Edits to a minibinder modelled against Veillonella dUTP diphosphatase

Target, Veillonella dUTP diphosphatase: MARTSTKKTQETEAITLNGEQVLIELLNDNAVIPEAKTDGAGCMDITIPMTVSVPPVTVQTKATEIPLGFKVVIPKGHTMRIQLRSSVGRDYPISLANIEGIVDEDFRGEVMLFVRNYSKHIVMLEQGMRVAQCWLEKTVPMTFVAGEVVEDTERGTESGSTGK

Starting binder, 79 residues: MDKLKIAKNFEKEFVAEIKTWLKEEGVDKSFSNLSKKEKKELVIEFFNESYIKPSMVKAIVSNEEFLDEIVKELLIELK

Predicted complex (target, then binder):
């Protein structure tokens, strides 16, 4: 019993990527591939694919979730970071609930923004608005090993400097 | 237009936020006693003070039927 049409397998032919390239899958017609604003920019602008309202934190303490309408494959040894664009942070009383979004190399879900509104007034972000920006960052693998920390440096115990 | 159609999808959110705003302004209990014109003027003031893009605000406040609908729902909610 043939349940599926195989016609689209030719279009899914393997895509060869450079080590810093990010595969992106758009999930709806309004989703937008992030683009650099200038050729000298270190960040790509993220556009929201739908209009959302963000109620004040005095009304709703949980962050408002904004699905970006895409999935990504982050290259091995990297994470993708997400922050609000500076103009958005300046002109709208919102912030990301986690301050900076982090998309790990093994994440395969839809990329989301989590925003809070710190004003007493409704915030409305329109479809097509460039709300955030993202960049790729290399990661250094880390594992913790439990053990006793020996005080082998003077600096290791100072939590601040009086300088005097 | 697309902006007004979008705005209508947020009617419940707008009504809830306006209700909260009227309470903070101290006029929630007197709202029903205002004239029809005065009720609309308060709703317009709310949108003018919002963090909503000006072109969207203009689409909302220039549509008398949508303003009438918001006022109607506010009267229900403020009972």
């Amino acid at each position: 019993m043939a349940r599926t049409s195989t016609k689209k397998t030719q279009e899914t032919e393997a895509i060869t990527l450079n080590g810093e390239q990010v595969l992106i899958e758009l999930l709806n017609d309004n989703a937008v591939i992030p683009e650099a604003k200038t050729d000298g920019a270190g960040c790509m602008d993220i556009t929201i694919p739908m209009t959302v309202s963000v109620p004040p934190v005095t009304v709703q303490t949980k962050a408002t979730e904004i699905p970006l309408g895409f999935k990504v494959v982050i290259p091995k040894g990297h994470t993708m970071r997400i922050q609000l664009r500076s103009s958005v942070g300046r002109d709208y009383p919102i912030s990301l609930a986690n301050i900076e979004g982090i998309v790990d190399e093994d994440f395969r879900g839809e990329v989301m923004l989590f925003v809070r509104n710190y004003s007493k007034h409704i915030v409305m972000l329109e479809q097509g608005m460039r709300v955030a920006q993202c960049w790729l960052e290399k990661t250094v693998p880390m594992t913790f090993v439990a053990g006793e920390v020996v005080e082998d440096t003077e600096r290791g115990t100072e939590s601040g400097s009086t300088g005097k | 237009m697309d902006k007004l159609k979008i705005a209508k999808n947020f009617e419940k959110e707008f009504v809830a936020e306006i209700k909260t705003w009227l309470k903070e302004e101290g006029v929630d209990k007197s709202f029903s006693n205002l004239s029809k014109k005065e009720k609309k003027e308060l709703v317009i003031e709310f949108f003018n003070e919002s963090y909503i893009k000006p072109s969207m605000v203009k689409a909302i406040v220039s549509n008398e039927e949508f303003l009438d609908e918001i006022v109607k729902e506010l009267l229900i909610e403020l009972k």

The site consisted of strands and loops, chiefly target residues Thr51 to Val59 and Ser119 to Glu126, with Pro93 alongside. In the starting model, the binder's first helix laid Phe10 and Phe14 across a largely nonpolar surface that included target Ile122 and Met124. Binder Tyr51 formed main-chain hydrogen bonds with those two residues, and binder Lys3 made a salt bridge with target Glu126. None of these binders was made or assayed, so all structures and binding effects are predictions.

Trial 1 introduced p.Glu17Lys, and the binder was predicted to grip the target more loosely than the starting design did. Glu17, in the binder's first helix, had rested against target Ile122. The charge reversal left no reliable model of the complex, so the loss could not be traced to a particular contact. The starting design remained the current lead.

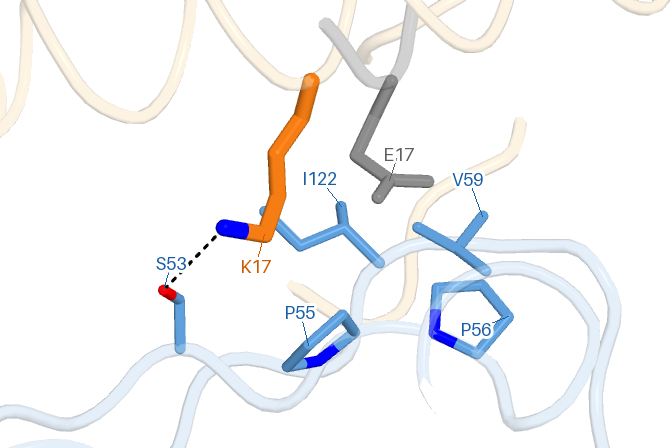
Edit p.Glu17Lys near target Pro55, Pro56, Val59 and Ile122, with the old side chain in gray, the new one in orange and target residues in blue. The close-ups each come from a single predicted structure, whose polar contacts are dashed; the discussion ignores those that don't recur across predictions.

Under p.Phe14Asn + p.Glu24Lys, in trial 2, predicted binding was worse. Both positions lay in the binder's first helix, where Phe14 had covered target Ile122 and Met124 and Glu24 had only grazed target Lys120. The variant could not be placed with confidence and was dropped. Trading an aromatic ring for a small amide plausibly removed nonpolar cover, although the two edits were not separated.

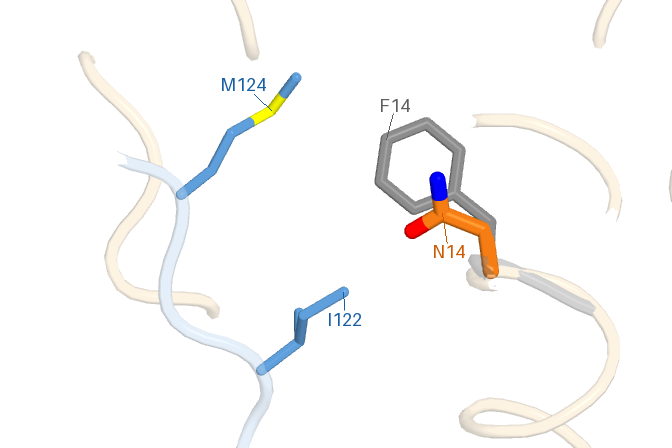
Edit p.Phe14Asn beside target Ile122 and Met124, with the variant superimposed on the earlier design's pose.

In trial 3, the p.Phe14Trp + p.Lys53Ser variant bound the target far better in the prediction and became the current lead. Binder Trp14 kept the contacts with target Ile122 and Met124 and added a hydrogen bond to target Ser53. An indole suits such a border, offering a broad nonpolar face with a donor at its edge. In the loop after the binder's third helix, Lys53 had merely leaned on target Glu126, whereas the serine hydrogen-bonded to it. Binder Trp21 also gained a hydrogen bond to target His121, and binder Glu17 shifted from target Ile122 toward Val59. Either edit, or both, could have produced the gain.

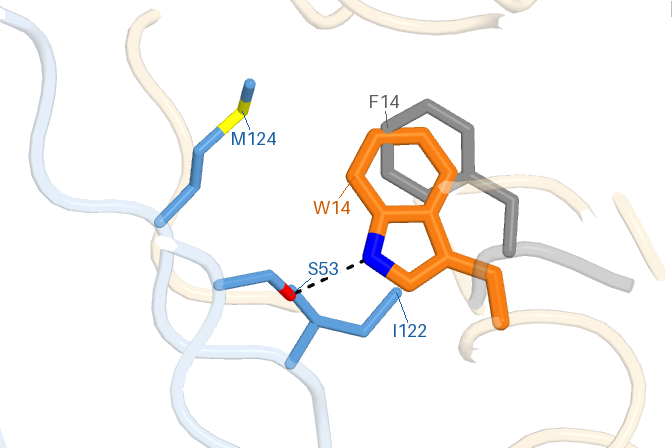
Edit p.Phe14Trp with target Ser53, Ile122 and Met124.

Predicted affinity following p.Glu17Tyr, in trial 4, turned out higher, and this variant took over as the current lead. Binder Glu17 had been lying against target Pro55, Pro56 and Val59. The tyrosine retained these contacts and also reached target Ile122. Aromatic rings sit well against prolines, and this nonpolar patch probably accommodated a ring better than it did a charged group.

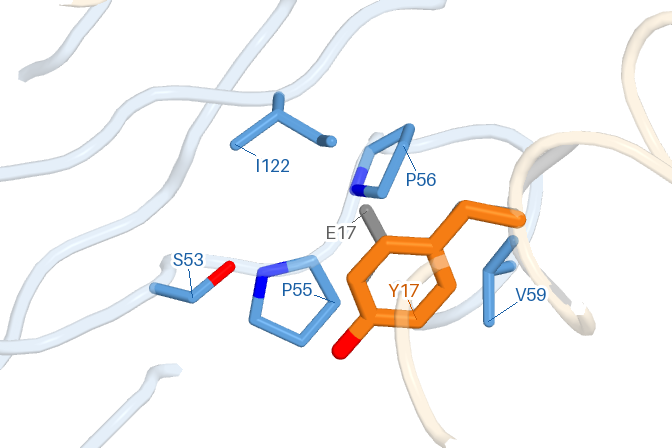
Edit p.Glu17Tyr among target Pro55, Pro56, Val59 and Ile122.

The p.Glu49Leu + p.Ser50Met form of trial 5 was computed to perform far worse than the current lead. Glu49, in the binder's third helix, had hydrogen-bonded to target His121, and Ser50, in the following loop, to the backbone of target Ile122. Neither replacement side chain could keep those bonds, which may explain why no dependable bound arrangement emerged. This trial did not divide the loss between the edits, and neither was kept.

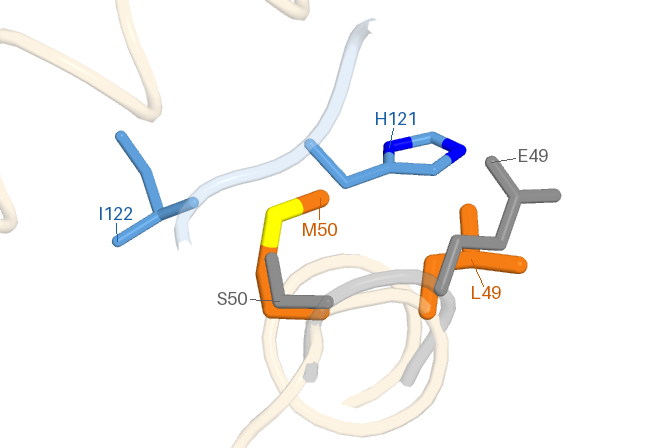
Edits p.Glu49Leu + p.Ser50Met next to target His121 and Ile122.

Once p.Glu13Arg was made in trial 6, the binder was predicted to hold the target much more loosely, and the edit was discarded. This first-helix position only brushed target Ser53, whether as glutamate or arginine, so its own contacts did not explain the result. Nearby, binder Trp14 lost its hydrogen bond to target Ser53 and its contact with Ile122, while binder Tyr17 left target Pro56 and bonded to that serine instead. The arginine may have acted indirectly by unsettling these rings.

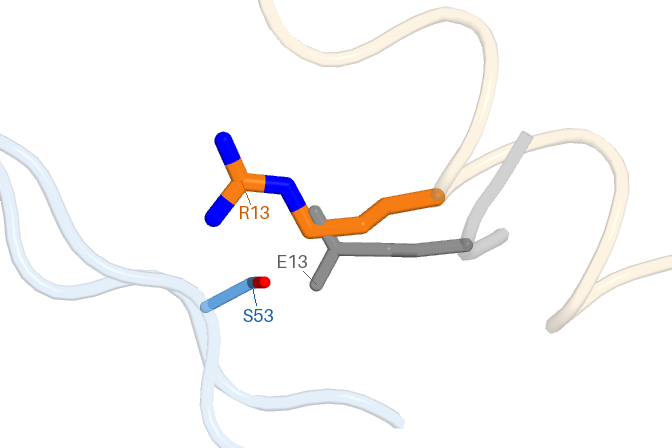
Edit p.Glu13Arg near target Ser53.

Under p.Tyr17Leu + p.Phe47Tyr, in trial 7, modelled binding was far worse, and the current lead stood. Binder Leu17 still touched target Pro56 and Val59 but no longer met Pro55 or Ile122. Position 47, in the binder's third helix, contacted target Ile122 with either ring. Binder Thr20 and Glu24 also came away from target Thr58, and the salt bridge from binder Lys3 disappeared. The smaller leucine seemed to cover the patch less fully, though the hydroxyl added at position 47 could also have contributed.

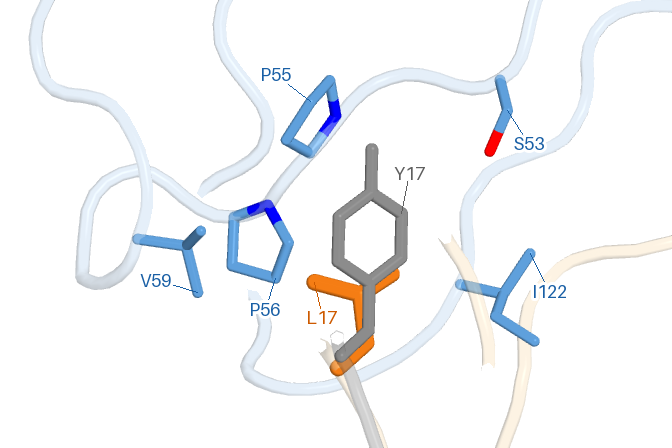
Edit p.Tyr17Leu with target Pro55, Pro56, Val59 and Ile122.

In trial 8, the p.Ile6Leu variant was predicted to bind about as well as the current lead and was not adopted. Early in the binder's first helix, Ile6 had made only glancing contact with target Thr51 and Met124, and the leucine settled against both. Binder Tyr17 meanwhile lost touch with target Ile122. These changes either offset each other or mattered little.

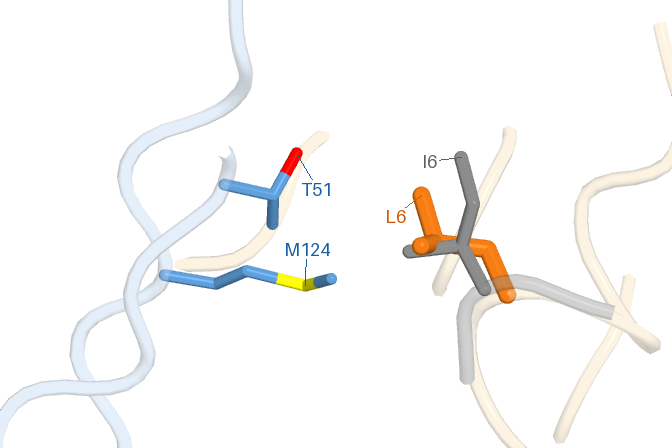
Edit p.Ile6Leu beside target Thr51 and Met124.

Computed affinity following p.Glu49Leu alone, in trial 9, was much lower, so the glutamate was retained. The leucine still lay against target His121 but could not hydrogen-bond to it. Binder Trp14 also lost its bond to target Ser53, and binder Tyr17 moved toward that serine and off target Pro56 and Val59. Nonpolar contact with the histidine apparently could not replace the polar pairing. This edit was thus sufficient for a large predicted loss, leaving the role of p.Ser50Met in trial 5 unresolved.

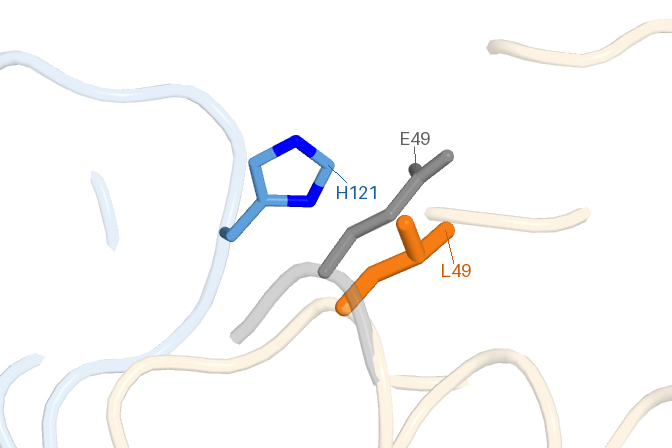
Edit p.Glu49Leu against target His121.

Trial 10 tested p.Tyr17Lys + p.Ser53Arg, a form predicted to perform far worse than the current lead, and it was set aside. The edits removed the binder's ring from the target's Pro55, Pro56 and Val59 patch and replaced the serine bonded to target Glu126. No trustworthy complex was obtained. Lysine at position 17 had also fared poorly in trial 1, consistent with a charge being unwelcome there, but the arginine's share was unknown.

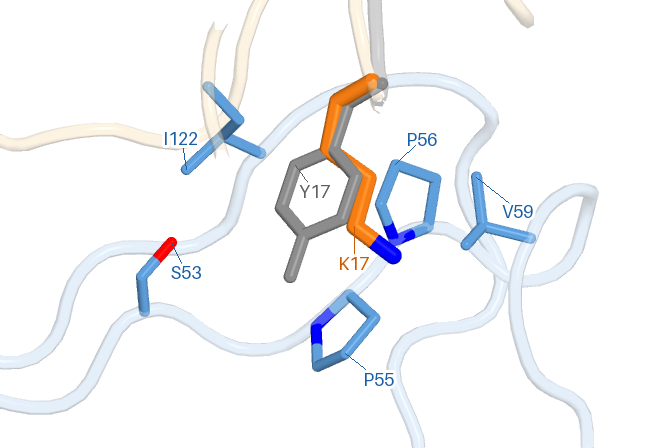
Edit p.Tyr17Lys near target Pro55, Pro56, Val59 and Ile122, with the variant overlaid on the earlier design's pose.

Once p.Phe46Tyr + p.Asn63Ser was made in trial 11, the binder was expected to grip the target more tightly, and it became the current lead. Tyr46, in the binder's third helix, preserved the phenylalanine's contacts with target His121 and Ile122 and added a hydrogen bond to the backbone of target Lys120. The bond from binder Trp21 to target His121 was lost. Binder loop position 63 had no lasting contact with the target before or after. The new hydroxyl was therefore the likelier source of the gain, although it was not tried alone.

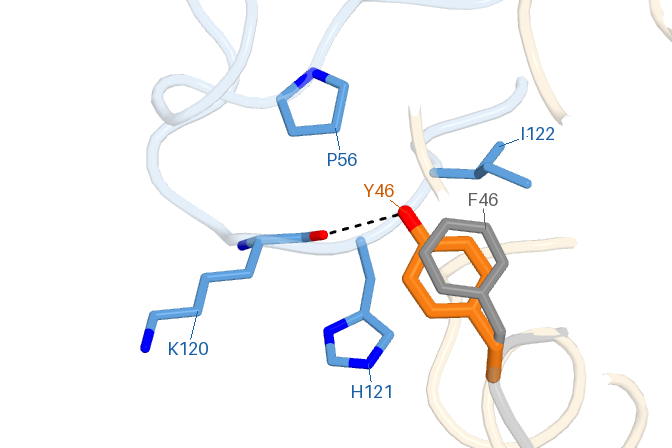
Edit p.Phe46Tyr with target Lys120, His121 and Ile122.

Under p.Thr20Val + p.Glu24Leu, in trial 12, predicted binding was essentially unaffected, and the pair was not carried forward. In the binder's first helix, Val20 met target Thr58 and Val59 just as the threonine had. Leu24 made fuller contact with target Thr58 than the glutamate had, but the added nonpolar surface brought no evident benefit.

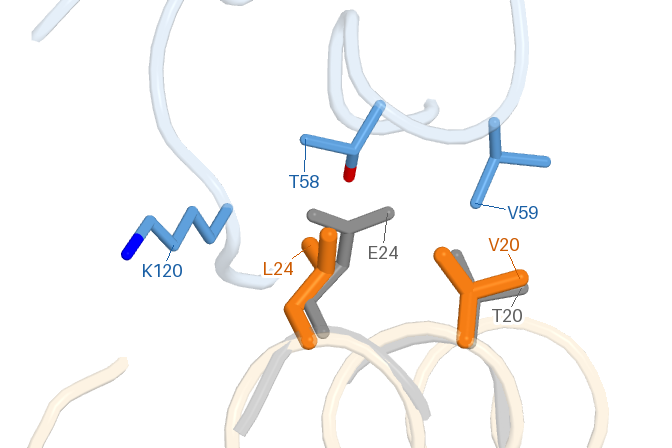
Edits p.Thr20Val + p.Glu24Leu near target Thr58, Val59 and Lys120.

In trial 13, the p.Thr20Val variant bound about the same in the model, leaving the current lead in place. The contacts with target Thr58 and Val59 persisted, and binder Ile6 picked up one with target Thr51. Valine and threonine have nearly the same shape, which suggested that the hydroxyl at position 20 contributed little.

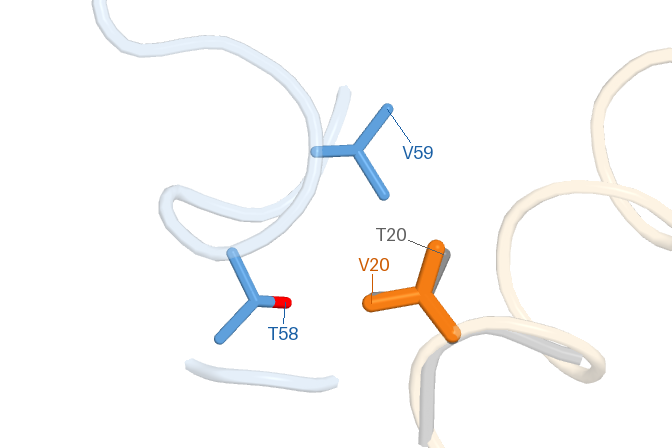
Edit p.Thr20Val against target Thr58 and Val59.

Predicted affinity following p.Tyr17Phe + p.Ser50Tyr, in trial 14, turned out far lower, and both edits were rejected. Binder position 17 lost only a hydroxyl beside the target's prolines, whereas position 50 gained a bulky ring where serine had bonded to the backbone of target Ile122. The variant had no convincing bound pose. Crowding at position 50 was a plausible cause, but a need for the Tyr17 hydroxyl could not be excluded.

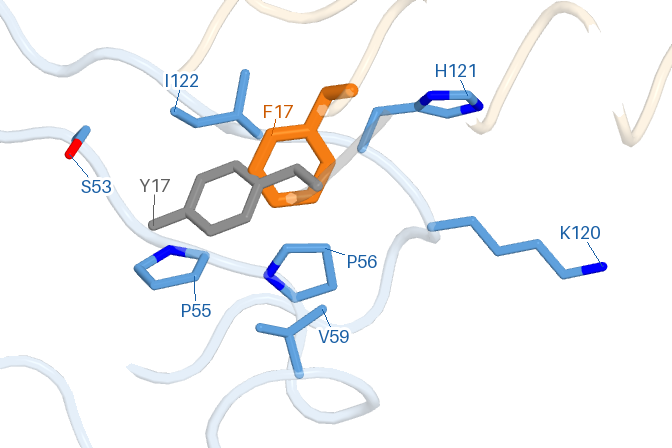
Edit p.Tyr17Phe with target Pro55, Pro56, Val59 and Ile122.

The p.Met1Gln form of trial 15 was computed to perform on a par with the current lead and was not kept. Neither residue at the binder's amino terminus maintained contact with the target, which fitted the neutral result.

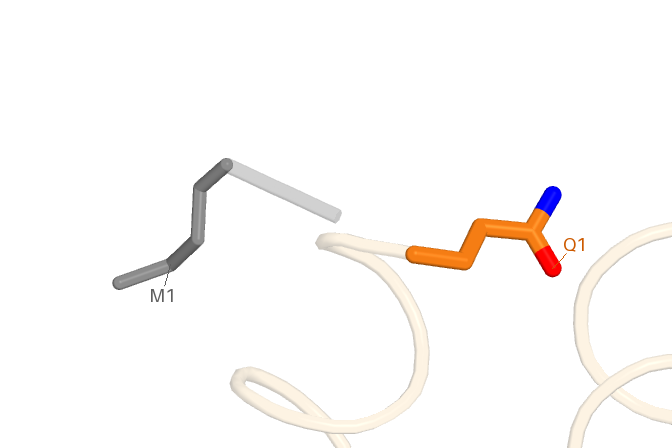
Edit p.Met1Gln, with the old binder superimposed on the new pose and no target residue close enough to be drawn.

The best design overall came from trial 11 and carried p.Phe14Trp + p.Glu17Tyr + p.Phe46Tyr + p.Lys53Ser + p.Asn63Ser. It was predicted to bind far better than the starting design, and its interface was modelled with confidence.

Final binder: MDKLKIAKNFEKEWVAYIKTWLKEEGVDKSFSNLSKKEKKELVIEYFNESYISPSMVKAIVSSEEFLDEIVKELLIELK

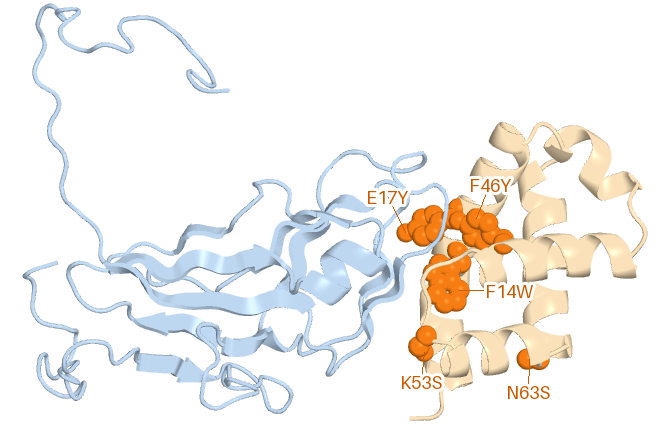
The whole final complex, with the target in pale blue, the binder in pale orange and side chains that differ from the start as orange spheres.

For this target, the predictions favored aromatic cover of the nonpolar surface, with hydrogen bonds at its borders. On the binder's first helix, that meant Trp14 over target Ile122 and Met124 while bonding to target Ser53, and Tyr17 against target Pro55, Pro56 and Val59. Further along the binder, the preferred set was Tyr46 reaching the target's Lys120 backbone, Glu49 pairing with target His121, and small serines at positions 50 and 53 bonding to the target's Ile122 backbone and Glu126, respectively. Binder Phe10, Tyr51, Ile52 and Met56 also carried the interface, through nonpolar contacts and the main-chain bonds of Tyr51, but were never varied.

The predictions argued against arginine at binder position 13, lysine at 17 and leucine at 49, each of which was unfavorable alone. Smaller side chains at 14 or 17, larger ones at 50, tyrosine at 47 and arginine at 53 were suspect only on the evidence of paired edits. The substitutions tried at positions 1, 6 and 20, and leucine at 24, made little predicted difference.